Shaping a nanobody against Devosia adenylate kinase

The starting design was a nanobody directed at adenylate kinase from Devosia, an enzyme that transfers phosphate between adenine nucleotides. All structures and binding outcomes described here were computed, not measured.

Target sequence: MADAVRVLITGNGGSGKTWLGERLSRRLAVPLVRLDDLYWEGAYGGKERDKRVVFDEVVERATEGSWVMEGVYGWLLPAALPRASEFIFLDLPVEECLDNVRRRGNQGGGSEASFAALLAWVAEYPTRSNANSRQAHQQLWDGFEGTKYVLGNRGEIDEFAGLR

Starting nanobody: QVQLQESGGGLVQAGGSLRLSCAASERITNILRMGWYRQAPGKEREFVATIFVDGYTIYADSVKGRFTISRDNAKNTVYLQMNSLKPEDTAVYYCAANPFDSSDNEYYWGQGTQVTVSS

Predicted starting complex, target first:
């Protein structure tokens, strides 16, 4: 292998980032780095880690070998983008993302308030103006100079994963 | 809180150059990203360029190849080098900063500096 394979994936909650990341990781035989695992101490959704510490850790991790990395955190993606060989934006319609989240939420016994908060957060993606928004992800994607893809529906994601 | 002071604006002929400066009240190595936005009269404020703490940069399509964002950590200053200026670049340019510890990626803004490009 002459060149490292370094695939970065972003998109809304419910867009299929982890599914695609796991599939590419297996196909390419490279580790999967989930940004949720780096940002949260212990269980996901618990205590947040210091953003600067996490940012610096991602900068260092991105220089190490080949990888697939996925997450929603637009403030964190720039730590990996200088090293990424490919950048994939999973830009699914918000209703499809919500449907995916609703389907997964019916498996547990979580509170209705916690589930409603998650759905609201996913629903806000196209209209919020923070770093974890559609606009922020689009801006990062537009600025990326390497090989890049935008995938707009599950069929495109499936086809992309099949060709790899 | 971060306070930002822009300088370097002015009047320039089309095809000319200007360099804007934005001095920060805190060390810019503690700021996730700093950037520039601009607002022409009667228009919405629009993104121009940003630089992240690790040096990664993003530019609006309208300025790619003409504008360069950079920083000097020792001087706590971010710069916008604007070359090949066009009349449509005329606007008030605002410096913006997003510190690591800000909630919900809130920006802090400078007062703005006027750039006027005559044809």
């Amino acid at each position: 292998m002459a060149d490292a394979v370094r695939v970065l994936i972003t998109g809304n909650g419910g867009s299929g980032k982890t599914w695609l990341g796991e599939r590419l990781s297996r196909r390419l035989a490279v580790p999967l780095v989930r940004l949720d695992d780096l940002y949260w101490e212990g269980a996901y959704g618990g205590k947040e880690r210091d953003k600067r510490v996490v940012f610096d850790e991602v900068v260092e991790r991105a220089t190490e070998g080949s990888w697939v990395m996925e997450g929603v955190y637009g403030w964190l993606l720039p730590a990996a983008l200088p090293r990424a060989s490919e950048f994939i934006f999973l830009d699914l319609p918000v209703e499809e993302c919500l449907d995916n989240v609703r389907r997964r939420g019916n498996q547990g016994g979580g509170s209705e308030a916690s589930f409603a908060a998650l759905l609201a957060w996913v629903a806000e993606y196209p209209t919020r103006s923070n770093a974890n928004s559609r606009q922020a992800h689009q801006q990062l994607w537009d600025g990326f100079e390497g090989t890049k893809y935008v995938l707009g529906n599950r069929g495109e994601i499936d086809e992309f994963a099949g060709l790899r | 809180q971060v306070q930002l002071q822009e300088s370097g604006g002015g009047l320039v002929q089309a095809g000319g150059s200007l360099r804007l400066s934005c001095a920060a009240s805190e060390r810019i190595t503690n700021i996730l990203r700093m950037g520039w936005y601009r607002q022409a009269p009667g228009k919405e404020r629009e993104f121009v360029a940003t630089i992240f703490v690790d040096g990664y940069t993003i530019y609006a399509d309208s300025v790619k190849g003409r504008f360069t964002i950079s920083r000097d950590n020792a001087k706590n200053t971010v710069y916008l080098q604007m070359n090949s200026l066009k009349p449509e670049d005329t606007a008030v340019y605002y410096c913006a900063a997003n510190p690591f510890d800000s909630s919900d990626n809130e920006y802090y803004w400078g007062q703005g500096t006027q750039v006027t490009v005559s044809s």

Residues are numbered sequentially along each chain, not by an antibody scheme. The nanobody sat against a largely helical surface. In CDR1, T29 made a backbone hydrogen bond to target R52, and L32 lay against target F55 and W75. In CDR2, F52 met target P78, V53 and D54 leaned on target F55, Y56 covered target P78, L81 and P82, and I58 reached target Q139 and L140. Framework F47 also touched target Q139. In CDR3, F100 rested on target K51, R52 and F55, and N105 on target A131. Each round changed the best design so far, called the template, and was compared with it.

1. The first round combined Y to F at position 56 with N to R at position 105. Y56 had covered target P78, L81 and P82, and N105 had touched target A131. Predicted binding was reduced, and the template was kept. F56 traded target P78 for L140, while R105 moved to target N130. Either the missing hydroxyl or the longer, charged side chain could have been responsible.

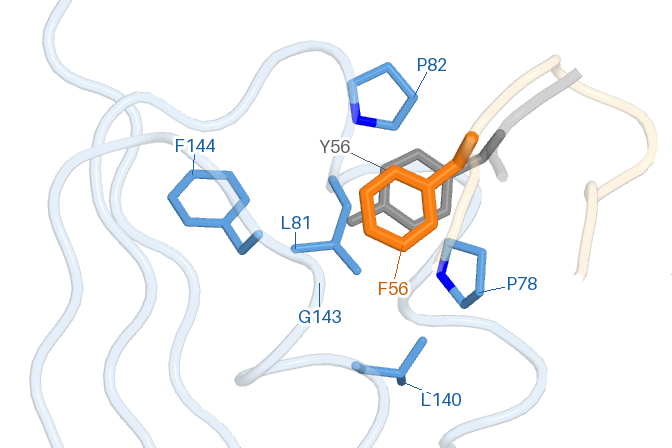
Y to F at position 56, with the old side chain in gray, the new one in orange, and target residues including P78, L81, P82 and L140 in blue. The close-ups each come from a single predicted structure, whose polar contacts are dashed; the discussion ignores those that don't recur across predictions.

2. This round substituted Y to N at position 56, I to Q at position 58 and F to D at position 100. The old residues had contacted, respectively, the target's P78 to P82 patch, its Q139 and L140, and its K51, R52 and F55. The set was predicted to be strongly deleterious and was dropped. The variant could not be placed reliably on the target, plausibly because so much nonpolar surface had become polar at once.

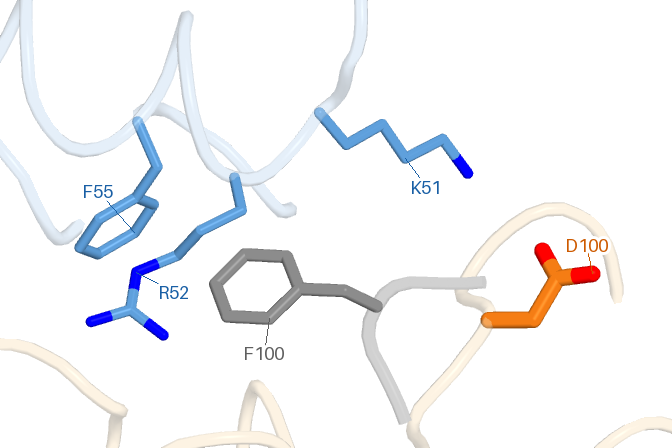
F to D at position 100, overlaid on the template's pose beside target K51, R52 and F55.

3. The substitutions were F to Q at position 52, V to Q at position 53 and Y to V at position 56. F52 and Y56 had shared target P78, and V53 had touched target F55. Predicted binding was greatly reduced, so the template stood. No trustworthy binding mode emerged. Losing both CDR2 rings probably removed important packing, although no single change could be blamed.

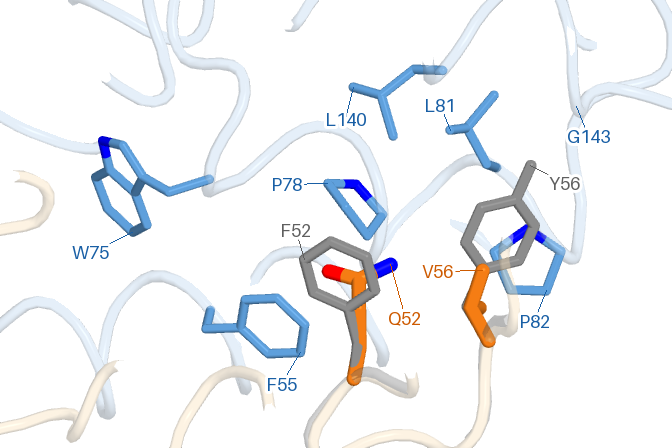
Y to V at position 56 and F to Q at position 52, overlaid on the template's pose near target F55, W75, P78, L81 and P82.

4. A single substitution, F to L at position 100, replaced the ring that lay against target K51, R52 and F55. It was predicted to be strongly deleterious and was not kept. The position of the nanobody became uncertain. Since leucine is also hydrophobic, the site seemed to need the size or flat face of a ring, which can rest against another aromatic group and the carbon stems of lysine and arginine.

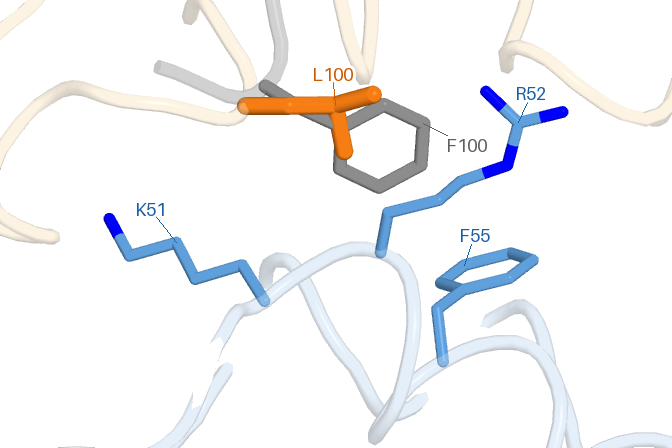
F to L at position 100, with target K51, R52 and F55.

5. Next came Y to R at position 56 and S to D at position 102. Y56 had sat on target P78, L81 and P82, whereas S102 had only grazed target K51. Predicted binding was sharply reduced, and the template remained. There was no dependable complex to inspect. A charged arginine would likely suit the proline and leucine patch poorly, but its effect was not isolated.

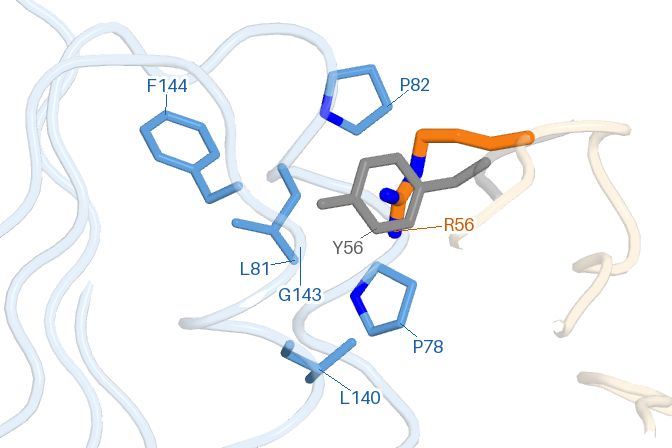
Y to R at position 56, with target P78, L81, P82 and L140.

6. This round paired L to N at position 32 with F to Y at position 52. L32 had contacted target F55 and W75, and F52 target P78. Predicted binding was greatly improved, and the variant became the template. N32 stayed against target F55 and hydrogen-bonded to the backbone of target W75, while Y52 kept target P78 and also reached L140. Elsewhere, binder R33 hydrogen-bonded to target Q139, and target N130 gained a backbone hydrogen bond with binder D104 and a contact with binder N105. Both substitutions added polar groups with little change in shape, which may have let the nanobody settle more closely. Their separate contributions were unknown.

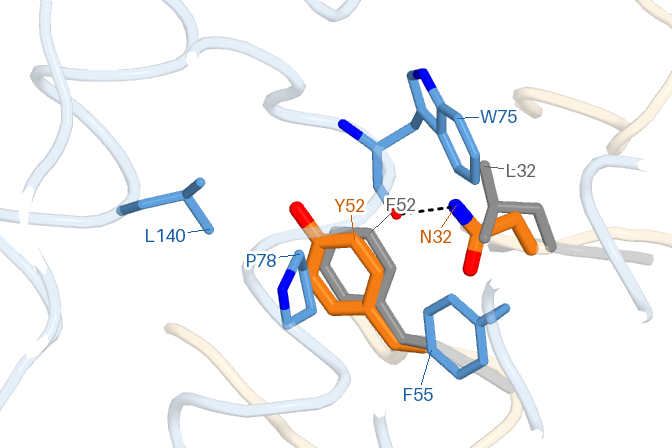
L to N at position 32 and F to Y at position 52, with target F55, W75, P78 and L140.

7. The substitution D to N at position 54 altered a residue that leaned on target F55. It was predicted to be beneficial and was carried forward. N54 kept that contact and hydrogen-bonded to the backbone of target P78. An amide can donate a hydrogen bond to a backbone carbonyl, which a charged aspartate cannot, and this probably explained the gain. Binder N32 shifted its packing from target F55 to W75, binder I58 picked up target Q139, and binder S102 made a backbone hydrogen bond to target K51. The bonds recently gained by binder R33 and D104 were lost.

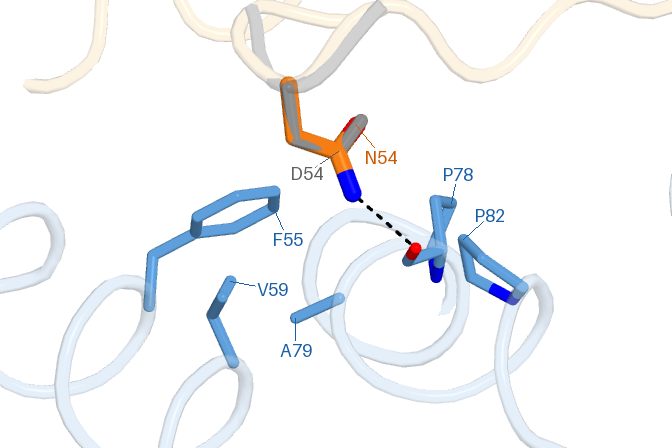
D to N at position 54, with target F55, V59, P78, A79 and P82.

8. The round tested T to S at position 29 and V to S at position 53. T29 had made a backbone hydrogen bond to target R52, and V53 had rested on target F55. Predicted binding was essentially unchanged, and the template was retained. Both serines only brushed those partners, but binder N30 gained a hydrogen bond to target R52, perhaps offsetting the losses.

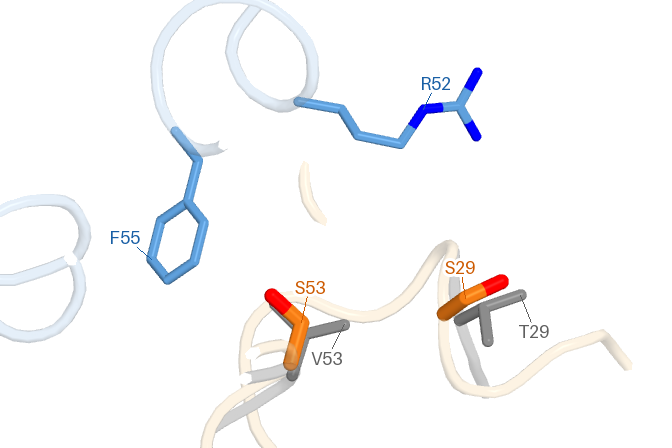
V to S at position 53 and T to S at position 29, with target R52 and F55.

9. Three substitutions came together: T to W at position 29, Y to V at position 52 and Y to L at position 56. T29 had bonded to target R52, and the tyrosines between them had covered target P78, L81, P82 and L140. The combination was predicted to be highly deleterious and was discarded. No reliable arrangement was found. As in round 3, removal of both CDR2 rings was a likely cause, though the bulky tryptophan may have contributed.

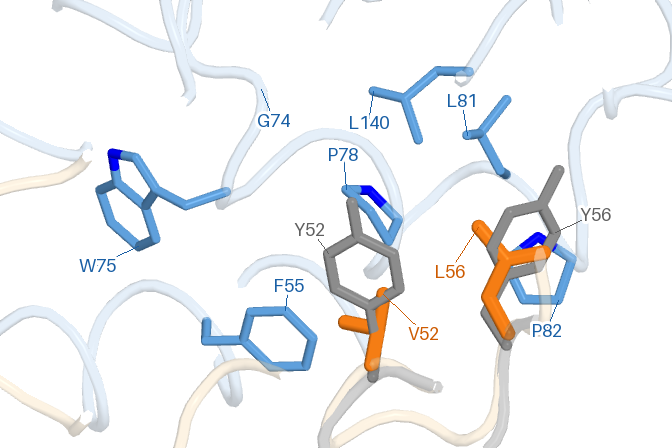
Y to L at position 56 and Y to V at position 52, overlaid on the template's pose near target W75, P78, L81, P82 and L140.

10. This round made N to W at position 32 and F to I at position 100. N32 had touched target W75 and bonded to its backbone, and F100 had spanned target K51, R52 and F55. Predicted binding was greatly reduced, and neither change was kept. W32 contacted target W75 and A131 but lacked the hydrogen bond, and I100 reached only target R52. Both losses may have mattered, and the second agreed with the preference for a ring suggested by round 4.

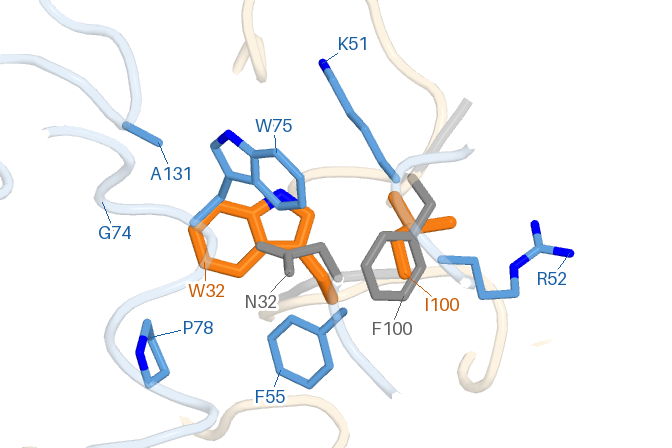
N to W at position 32 and F to I at position 100, with target K51, R52, F55, W75 and A131.

11. The substitutions were T to S at position 29, S to D at position 102 and S to V at position 103. T29 and S102 had made backbone hydrogen bonds to target R52 and K51, respectively, while S103 had no consistent partner. Predicted binding was improved, and all three entered the template. S29 preserved its bond, D102 made no lasting contact, and V103 settled against target K51 and W75. Binder F100 now reached target W75, and binder D104 gained a hydrogen bond to that tryptophan and a backbone one to target N130. The valine's nonpolar packing was a plausible source of the gain, but it was not tested alone.

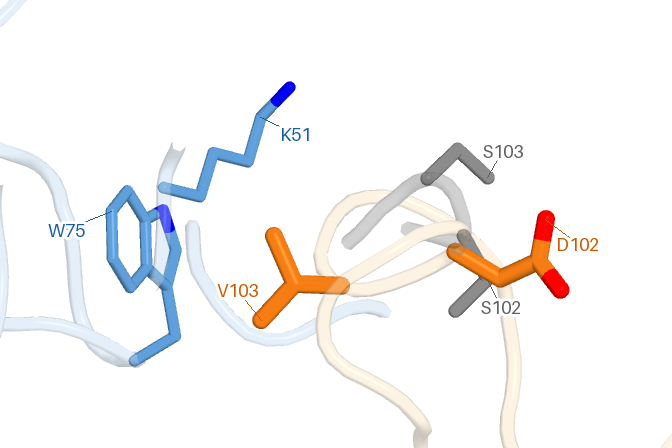
S to V at position 103 and S to D at position 102 near target K51 and W75, with the earlier binder overlaid on the new pose.

12. The round combined Y to R at position 52 with V to L at position 53. Y52 had bridged target P78 and L140, and V53 had met target F55. The pair was predicted to be strongly deleterious, leaving the template as it was. The nanobody shifted: the arginine bonded to the backbone of target S129, and L53 had no stable partner. Binder D102 gained a salt bridge to target K51 and binder D104 a hydrogen bond to target N130, but binder N32 lost its bond to target W75, and binder F47 and N54 left target Q139 and F55. The new polar contacts apparently could not replace the original fit.

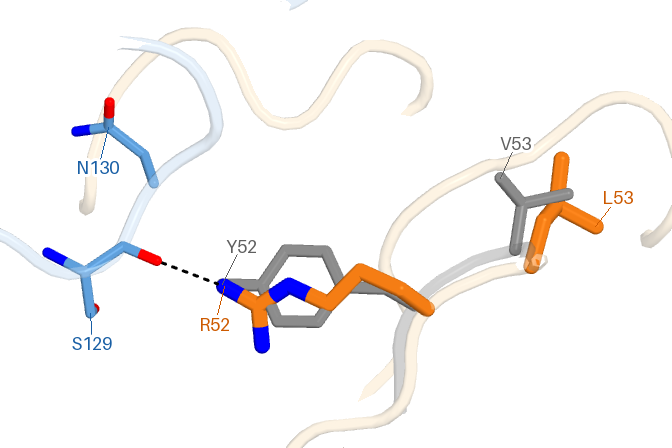
Y to R at position 52 and V to L at position 53, with target S129 and N130 and the earlier binder overlaid on the new pose.

13. Here the substitutions were N to R at position 54 and V to S at position 103. N54 had touched target F55 and bonded to the backbone of target P78, and V103 had lain against target K51 and W75. Predicted binding was reduced, and the variant was set aside. R54 contacted target F55 and V59 and formed a salt bridge with target D56, but gave up the backbone bond. S103 kept only target W75, to which binder D104 no longer bonded. These losses seemed to outweigh the salt bridge.

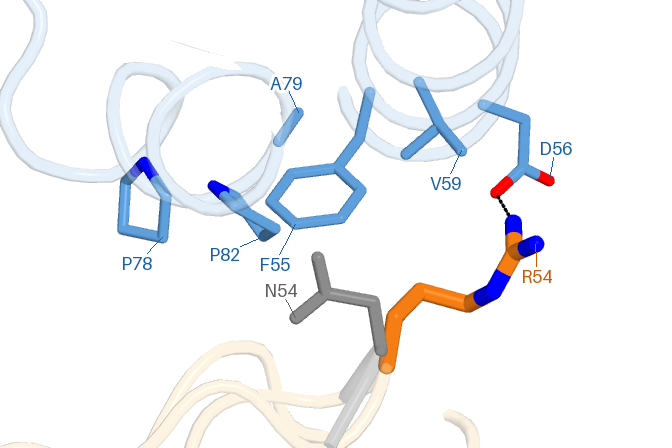
N to R at position 54, with target F55, D56, V59 and P78.

14. This round made Y to V at position 52 and E to L at position 106. Y52 had rested on target P78 and L140, and E106 had hydrogen-bonded to target S129. Predicted binding was severely reduced, so the template held. The nanobody adopted a different pose, with V52 against target A120 and E124 and L106 lacking a regular partner. Losing the ring, the hydrogen bond or both had probably loosened the original placement.

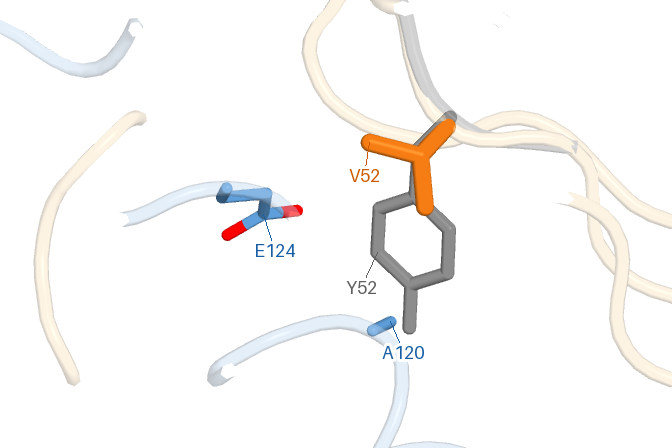
Y to V at position 52 near target A120 and E124, with the earlier binder overlaid on the new pose.

15. The substitution D to Q at position 104 replaced a residue that hydrogen-bonded to target W75 and N132 and made a backbone bond with target N130. It was predicted to be neutral and was not adopted. Q104 retained only the backbone bond. The contacts did not explain why the losses cost so little.

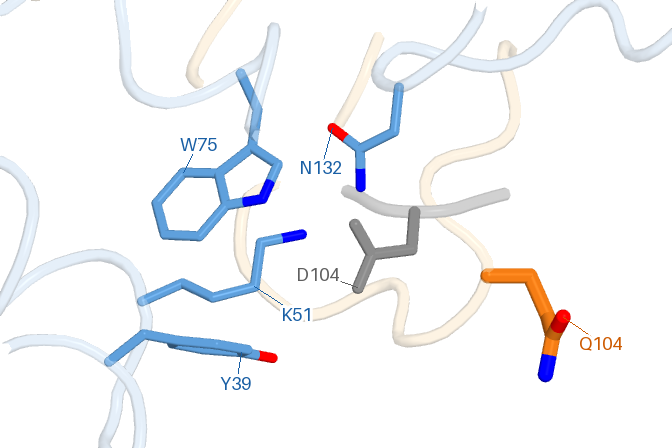
D to Q at position 104, with target Y39, K51, W75 and N132.

The best design overall was the template from round 11: QVQLQESGGGLVQAGGSLRLSCAASERISNINRMGWYRQAPGKEREFVATIYVNGYTIYADSVKGRFTISRDNAKNTVYLQMNSLKPEDTAVYYCAANPFDDVDNEYYWGQGTQVTVSS

It carried T to S at position 29, L to N at position 32, F to Y at position 52, D to N at position 54, S to D at position 102 and S to V at position 103. Its predicted binding was greatly improved over the start, and its interface was modelled with confidence.

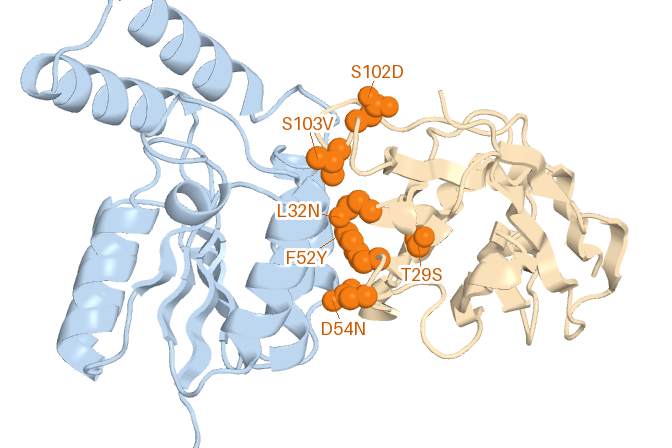
The whole final complex, with the target in pale blue, the binder in pale orange and the side chains that differ from the start as orange spheres.

Against this target, the predictions favored an aromatic core on the binder: Y52 on target P78 and L140, Y56 on target P78, L81 and P82, and F100 on target K51, R52, F55 and W75. The evidence was cleanest at position 100, the only one of the three changed alone. Around that core, they favored small amides at binder positions 32 and 54, bonding to the target backbone at W75 and P78, and probably a small nonpolar residue at position 103. Binder positions 29 and 53 tolerated serine, and position 104 tolerated glutamine. The predictions argued against replacing the core rings with aliphatic, polar or charged residues, and against variants that put bulky residues in place of the two asparagines, even when a new salt bridge appeared.